# Designing a minibinder against YaaI

The target is the putative isochorismatase family protein YaaI from Steroidobacteraceae.

Target sequence: MAKRSKSATALLILDMISEYRYLHGERIVRSARKAAPNIARLRERAHAAGAPVIYVNDTAGKWESDQKSFIDRCMQPESRGREIVQQLAPTPEDYFMFKPMHSAFFGTPLHTLLQRLKIGKLIATGITSHQCVLFTAMDAHVREFELVIPSDCIGAGAAADTKHALYIFSHALMAKVTSSRQLRF

Starting binder: MKELLDGMTEKEKVEFFEKEAKKILDKAKNAKSPESKMKALMEFIFLVFSFDLEIGEKGFKIYDKKYLGR

This is the structural model for those sequences.
Amino acid sequence: MAKRSKSATALLILDMISEYRYLHGERIVRSARKAAPNIARLRERAHAAGAPVIYVNDTAGKWESDQKSFIDRCMQPESRGREIVQQLAPTPEDYFMFKPMHSAFFGTPLHTLLQRLKIGKLIATGITSHQCVLFTAMDAHVREFELVIPSDCIGAGAAADTKHALYIFSHALMAKVTSSRQLRF
Amino acid sequence: MKELLDGMTEKEKVEFFEKEAKKILDKAKNAKSPESKMKALMEFIFLVFSFDLEIGEKGFKIYDKKYLGR
């Protein structure tokens, strides 16, 4: 039976809130800075369309249970990610959760939240293209979510890693790969 | 994979990649369980990252891949 109906869309923002002090963080933050304004504009469009915005974020190897403390730490002057957090700190209407592993679905309430919100389509953004974004996309695909990857809203420490991830999104995960400007909610 | 590719021309590498990619993607498409599908998708990731690929409007190219220990 064809499972075709109009599905609500959610915007996922993965791992953008960080100090970027981990291994390769200096290279990754450069790519994240390029993606951040595109993600910020896309978030504004998501809000205007009534689409949920969901942050799923690593803790950089620390056990975190307090969102505010975590974000405040990432805003400190010594944080490489300060400028990114200034653009992308969650608003009061956004959802936020921590994740223990690469995939946003692993060990998180993400799938339960998406079911409650009746989401069938995911726009996945953030870093890194070939790690957290890729593994989240694989889990979304296996769970039969429709997937969109705005190519100007992801990044990695090396451009080649993003190119490889984009190939996989298109050819193995049947995701729509497009620019954020061309994307419609 | 390194020894297999060392003697290939660029054309031969593209042909090898395309043949292996098709086999793995068919396995993923025909997988009977989510677990089998995920396993095949992981094989595809390994294949892709074993080659330097450039994706453009005219298709993709394979650049020389820097393998572990090269």

All structures here are computed, and every statement about binding rests on a prediction rather than a measurement.

## Around the target's Met138 and Tyr167

The first design, M38L, is a poorer predicted binder than the starting sequence, which remains the incumbent. In helix 3 of the binder, Met38 rests against the target's Met138 and Val142. With leucine there, the model cannot place the binder reliably. The branched side chain may fit less easily than flexible methionine, but no dependable structure shows this.

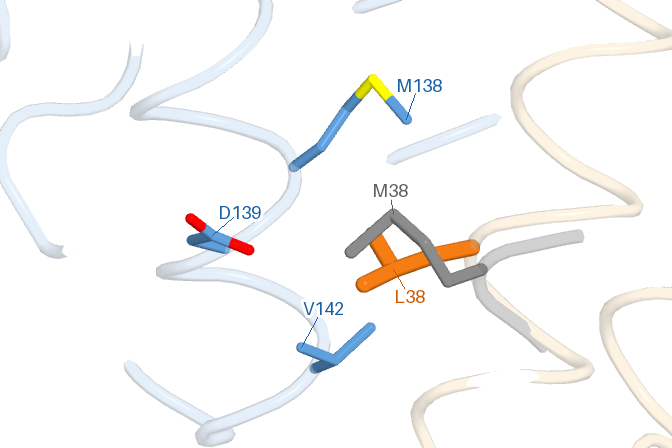
M38L beside the target's Met138, Asp139 and Val142, with the old side chain in gray, the new one in orange and target residues in blue. The close-ups each come from a single predicted structure, whose polar contacts are dashed; the text follows the consensus of the predictions, so the two can differ.

E54P leaves the modelled interaction about the same and is not kept. Neither glutamate nor proline at this position, early in helix 4, holds a contact with the target, although the binder shifts its pose. Proline is generally easiest to accommodate near the start of a helix.

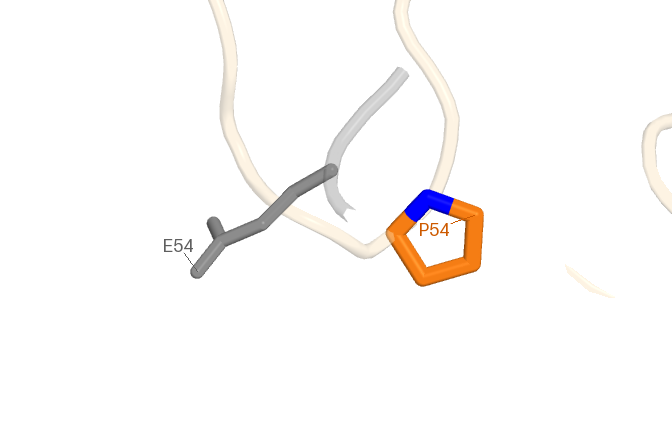
E54P, with the old binder laid onto the new pose and no target residue close enough to draw.

With M42L+F60N, the modelled interaction gets weaker. The binder's Met42, in helix 3, lies against the target's Met138, whereas Phe60, in helix 4, has no lasting target contact. The mutant has no reliable placement, and either mutation could be responsible.

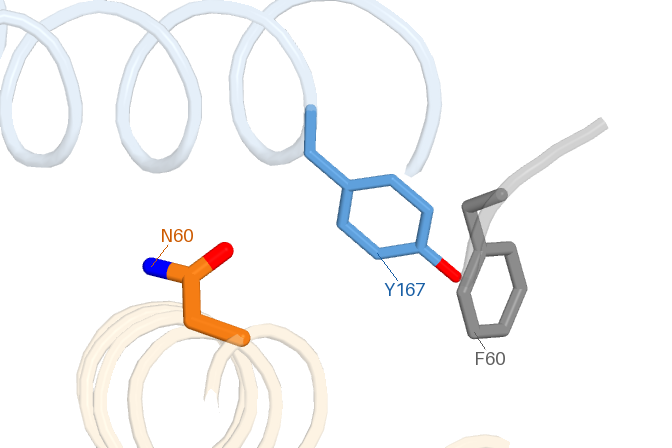
F60N near the target's Tyr167, with the variant laid onto the earlier design's pose.

F17N+M42L also gives a poorer predicted binder. Phe17, in the binder's helix 2, meets the target's Tyr167, and asparagine replaces its ring with a small polar group. Again the docking is uncertain. M42L is common to both pairs, but each also removes a phenylalanine, so the cause stays open.

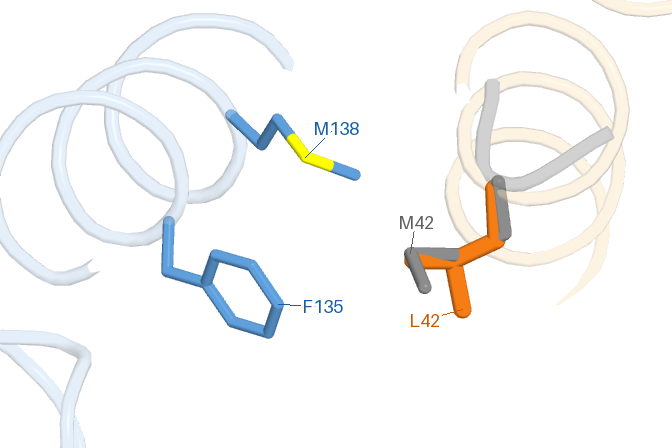
M42L beside the target's Phe135 and Met138.

## The loop, helix 4 and helix 1

F46D+F51M makes a better predicted binder and becomes the incumbent. Position 46 is in helix 3 and position 51 in the following loop, and neither engages the target consistently before or after. The neighbouring binder residue Asp52, however, gains a hydrogen bond to the target's His164. Removing the rings may let the loop settle differently, though neither mutation can be credited alone.

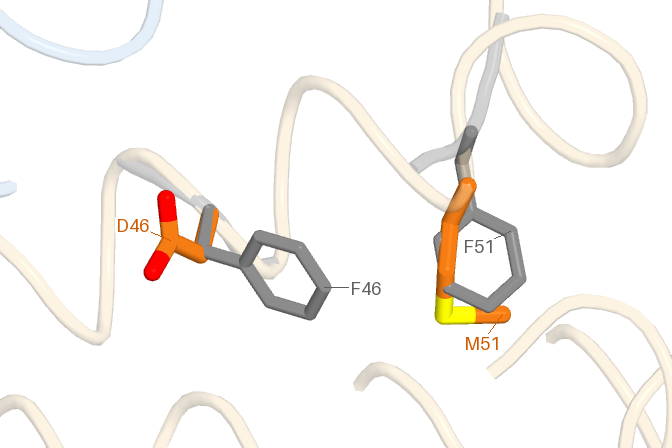
F46D and F51M, with no target residue close enough to draw.

L53V makes little difference to predicted binding and is set aside. Leu53, in helix 4, has no stable target contact, and valine only grazes the target's His164. Meanwhile the binder's Phe49 loses its contact with the target's Asp161, and Asp52 no longer rests against His164.

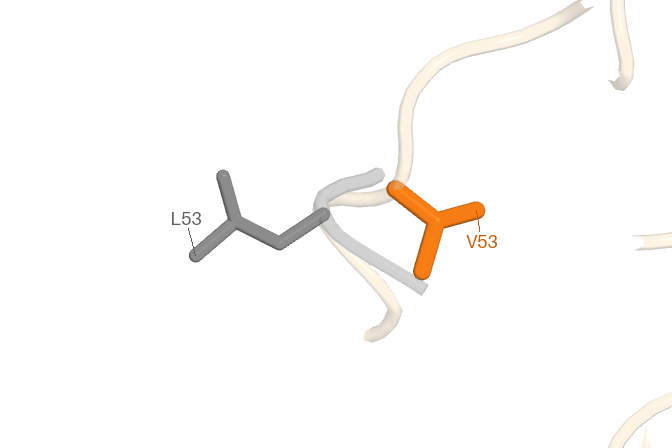
L53V, with no target residue near enough to show.

The modelled interaction weakens with G59I. The binder's Gly59, in helix 4, just brushes the target's Tyr167, and the isoleucine mutant cannot be docked with confidence. A bulky, branched side chain may simply lack room here.

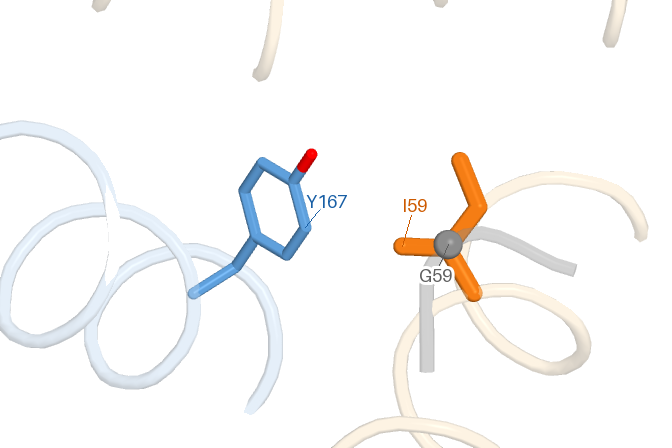
G59I beside the target's Tyr167.

G7N yields a far better predicted binder, which takes over as the incumbent. Position 7, in helix 1, makes no persistent target contact as either residue, yet the interface rearranges. The binder's Leu53 now lies against the target's Ala160 and Lys163, and its Glu57 against Tyr167, while its Phe17, Phe44 and Val48 all leave that tyrosine. Helix 4 thus takes a larger part, but the contacts do not explain how the asparagine brings this about.

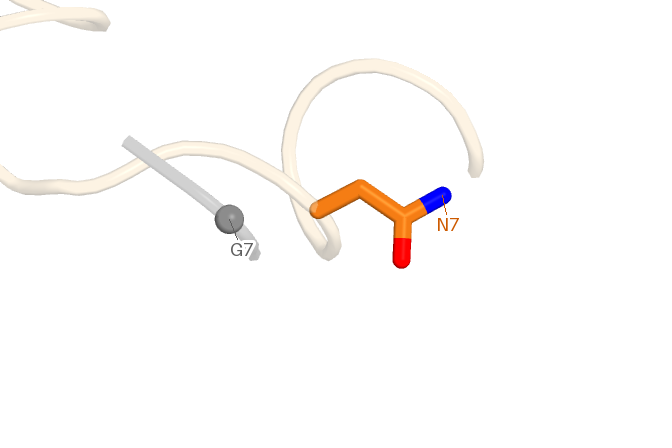
G7N, with no target residue within drawing range.

## The binding face of helices 2 to 4

Predicted binding is weaker for L25M+F44Y, so the incumbent stands. The binder's Leu25 (helix 2) and Phe44 (helix 3) both touch the target's His171 and Ala172, and Phe44 also reaches Ile168. Both replacements lose His171. The binder's Phe17 returns to the target's Tyr167, and the recently gained Leu53 and Glu57 contacts disappear, suggesting a partial return to the earlier arrangement.

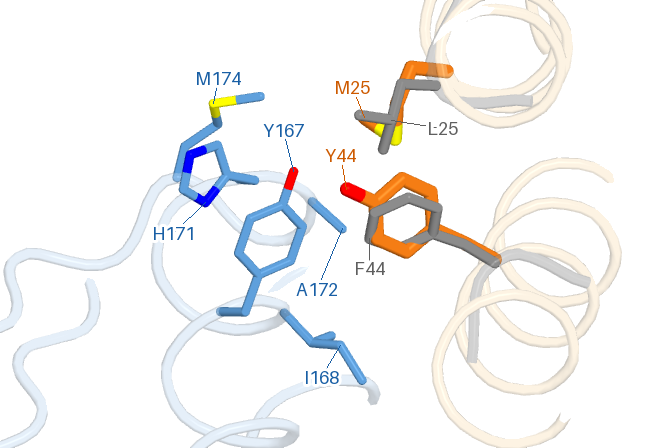
L25M and F44Y among the target's Tyr167, Ile168, His171, Ala172 and Met174.

With G56L the modelled interaction gets stronger, and this design becomes the incumbent. Gly56, in helix 4, has no side chain to offer the target, whereas leucine nestles against the target's His164 and Tyr167, as the binder's Glu57 gives up the tyrosine. Leucine probably helps by covering these rings with nonpolar surface, and it also favors a helix more than glycine does.

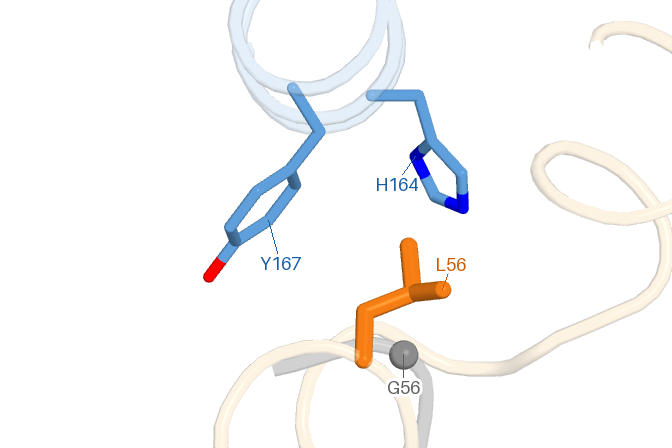
G56L beside the target's His164 and Tyr167.

M42K is about equal to the incumbent as a predicted binder and is not adopted. The binder's Met42 now contacts the target's Phe135 and Met138, while lysine only skims Met138. Losing this packing costs little, which suggests that the position is peripheral.

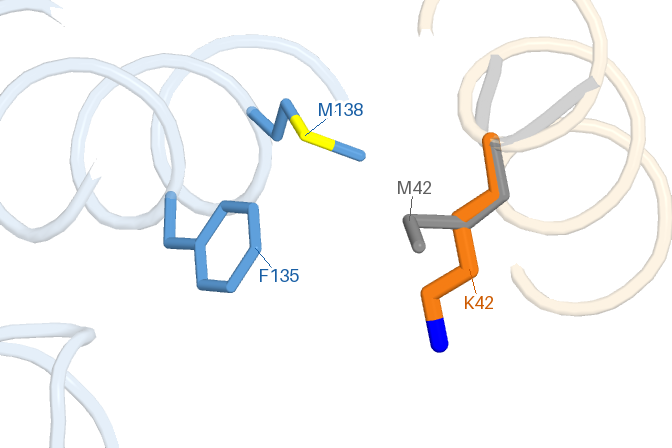
M42K next to the target's Phe135 and Met138.

L41A+F44A likewise leaves the modelled interaction essentially unchanged, and the incumbent stays. In helix 3, Leu41 touches the target's Ala172 and Leu173, but Ala41 meets Met138 instead. Ala44 keeps only faint contact with Ile168 and Ala172. Elsewhere, the binder's Ala28 reaches Ala172, and its Lys37 meets the target's His141 and forms a salt bridge with Glu144. These gains may offset the lost bulk and the loss of binder contacts from Met38 to Asp139 and from Phe49 to Ile168.

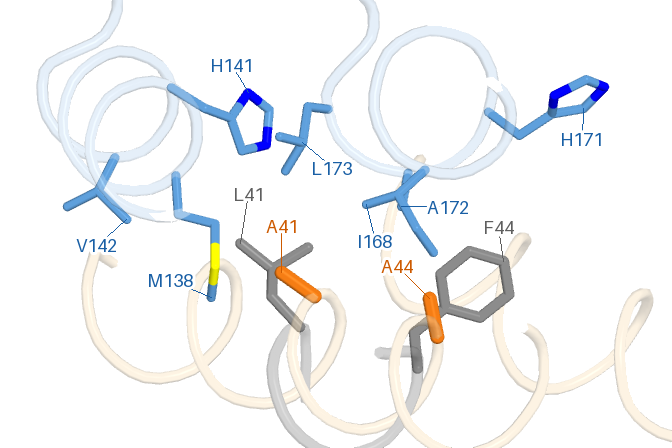
L41A and F44A among the target's Met138, His141, Val142, Ile168, His171, Ala172 and Leu173.

L56F produces a far poorer predicted binder. Like leucine, phenylalanine contacts the target's His164 and Tyr167, but the binder's Leu53 loses its hold on His164. The larger, rigid ring may crowd this site and displace its neighbour. Glycine seems to underfill the space, and phenylalanine to overfill it.

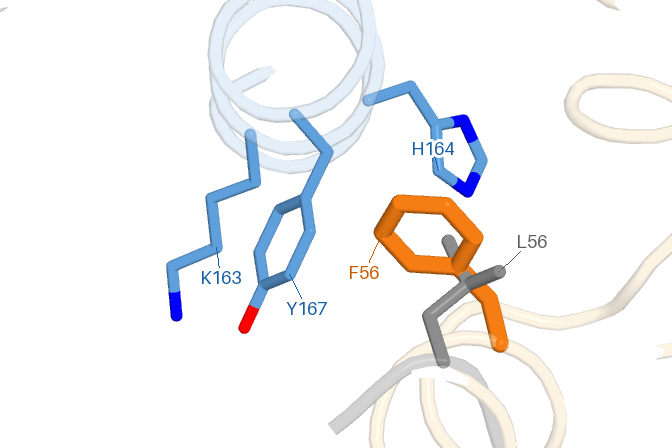
L56F beside the target's Lys163, His164 and Tyr167.

F44Y on its own makes the modelled interaction much weaker. Tyrosine retains the target's Ile168 and Ala172 but loses His171, as it did alongside L25M. Since alanine is tolerated here when paired with L41A, the lost contact is probably not the whole explanation. More likely, the added hydroxyl is hard to accommodate in tight, largely nonpolar surroundings.

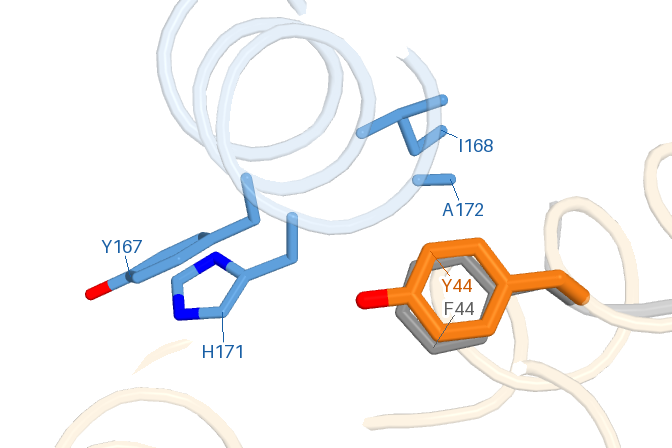
F44Y beside the target's Tyr167, Ile168, His171 and Ala172.

## From the target's His171 to Met138

D64G also weakens predicted binding sharply. Asp64, in the binder's helix 4, hydrogen-bonds to the target's His171, which glycine hardly reaches. A new contact between the binder's Lys37 and the target's His141 does not compensate. The missing hydrogen bond is the likely cause, although glycine may also loosen the helix.

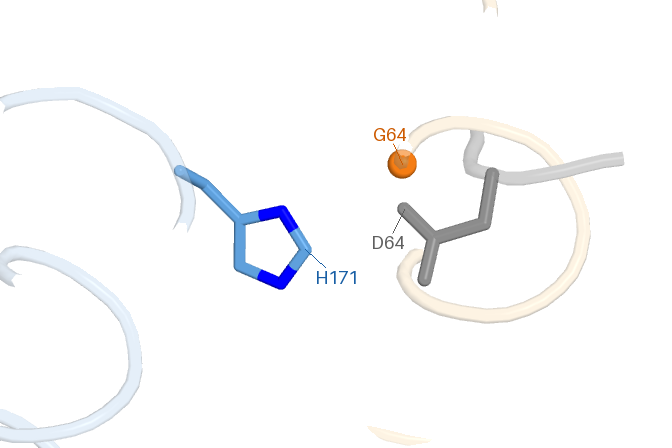
D64G beside the target's His171.

The L25P+L41V design is a much poorer predicted binder. Proline at binder position 25 gives up the target's His171 and Ala172, and valine at 41 keeps Leu173 but trades Ala172 for Met138. The binder's Lys37 gains the target's His141, while its Met38 loses Asp139. Proline could distort helix 2, but the two mutations cannot be separated.

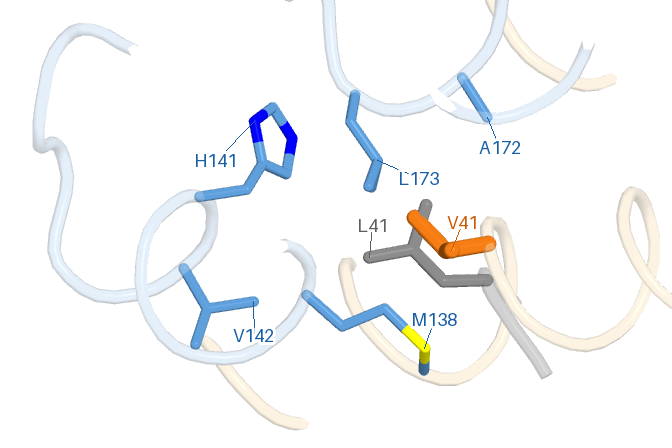
L41V among the target's Met138, His141, Val142, Ala172 and Leu173.

M42F brings no appreciable change in predicted binding and is not carried forward. Phenylalanine meets the target's Phe135 and Met138, just as methionine does. Together with the lysine result, this points to a permissive position.

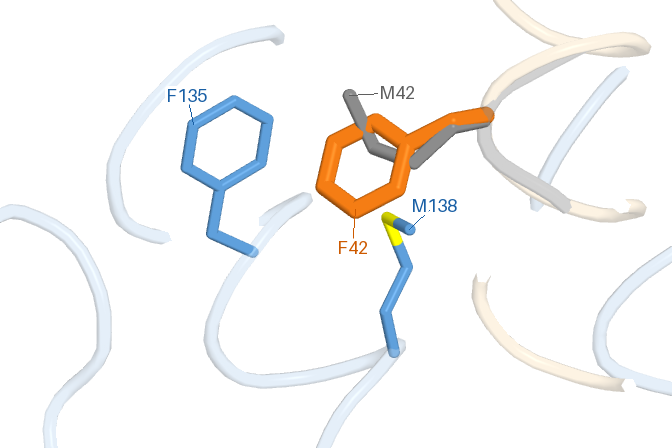
M42F beside the target's Phe135 and Met138.

With M38H the modelled interaction holds roughly steady, and the incumbent is retained. Histidine keeps the target's Met138 but loses Asp139 and Val142. New contacts from the binder's Lys37 to His141 and from its Leu41 to Met138 may make up the difference. Methionine is therefore replaceable here, although leucine fared poorly in the starting binder.

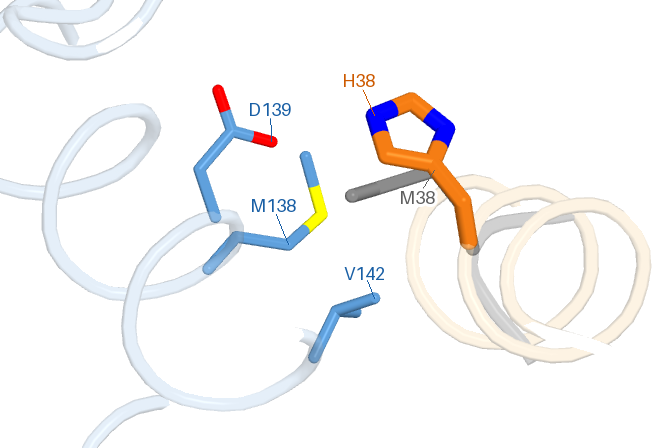
M38H beside the target's Met138, Asp139 and Val142.

## What the target asks of a binder

The best design carries G7N+F46D+F51M+G56L. It is a far better predicted binder than the starting sequence, and its interface is modelled with confidence.

Final binder: MKELLDNMTEKEKVEFFEKEAKKILDKAKNAKSPESKMKALMEFIDLVFSMDLEILEKGFKIYDKKYLGR

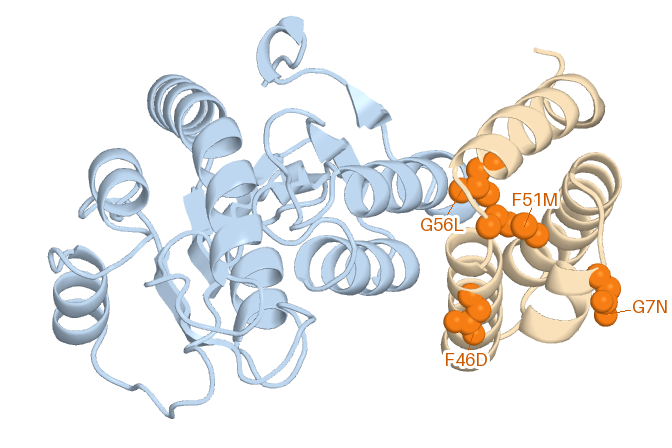
The final complex, with the target in pale blue, the binder in pale orange and side chains that differ from the start as orange spheres.

The predictions favor a largely nonpolar helix 3. The binder's Met38, Leu41, Phe44, Ile45, Val48 and Phe49 cover a target surface that includes Leu134, Met138, Val142, Ile168, Ala172 and Leu173, with Leu25 joining from helix 2. Positions 45, 48 and 49 were never varied, so their importance is inferred from contacts alone. Position 42 accepts lysine or phenylalanine, and 38 accepts histidine.

Along the target's His164, Tyr167 and His171, the predictions favor close contact from helix 4: leucines at 53 and 56, aromatic rings at 60 and 63, and Asp64 as a hydrogen-bond partner for His171. The backbone of the binder's Met51 also hydrogen-bonds to His164. Asn7 and the Asp46 and Met51 pair are worth keeping, though their benefit appears indirect.

The models argue against tyrosine at 44, phenylalanine at 56, glycine at 64 and the L25P+L41V pair. On the evidence of earlier incumbents, leucine at 38 and isoleucine at 59 are also best avoided.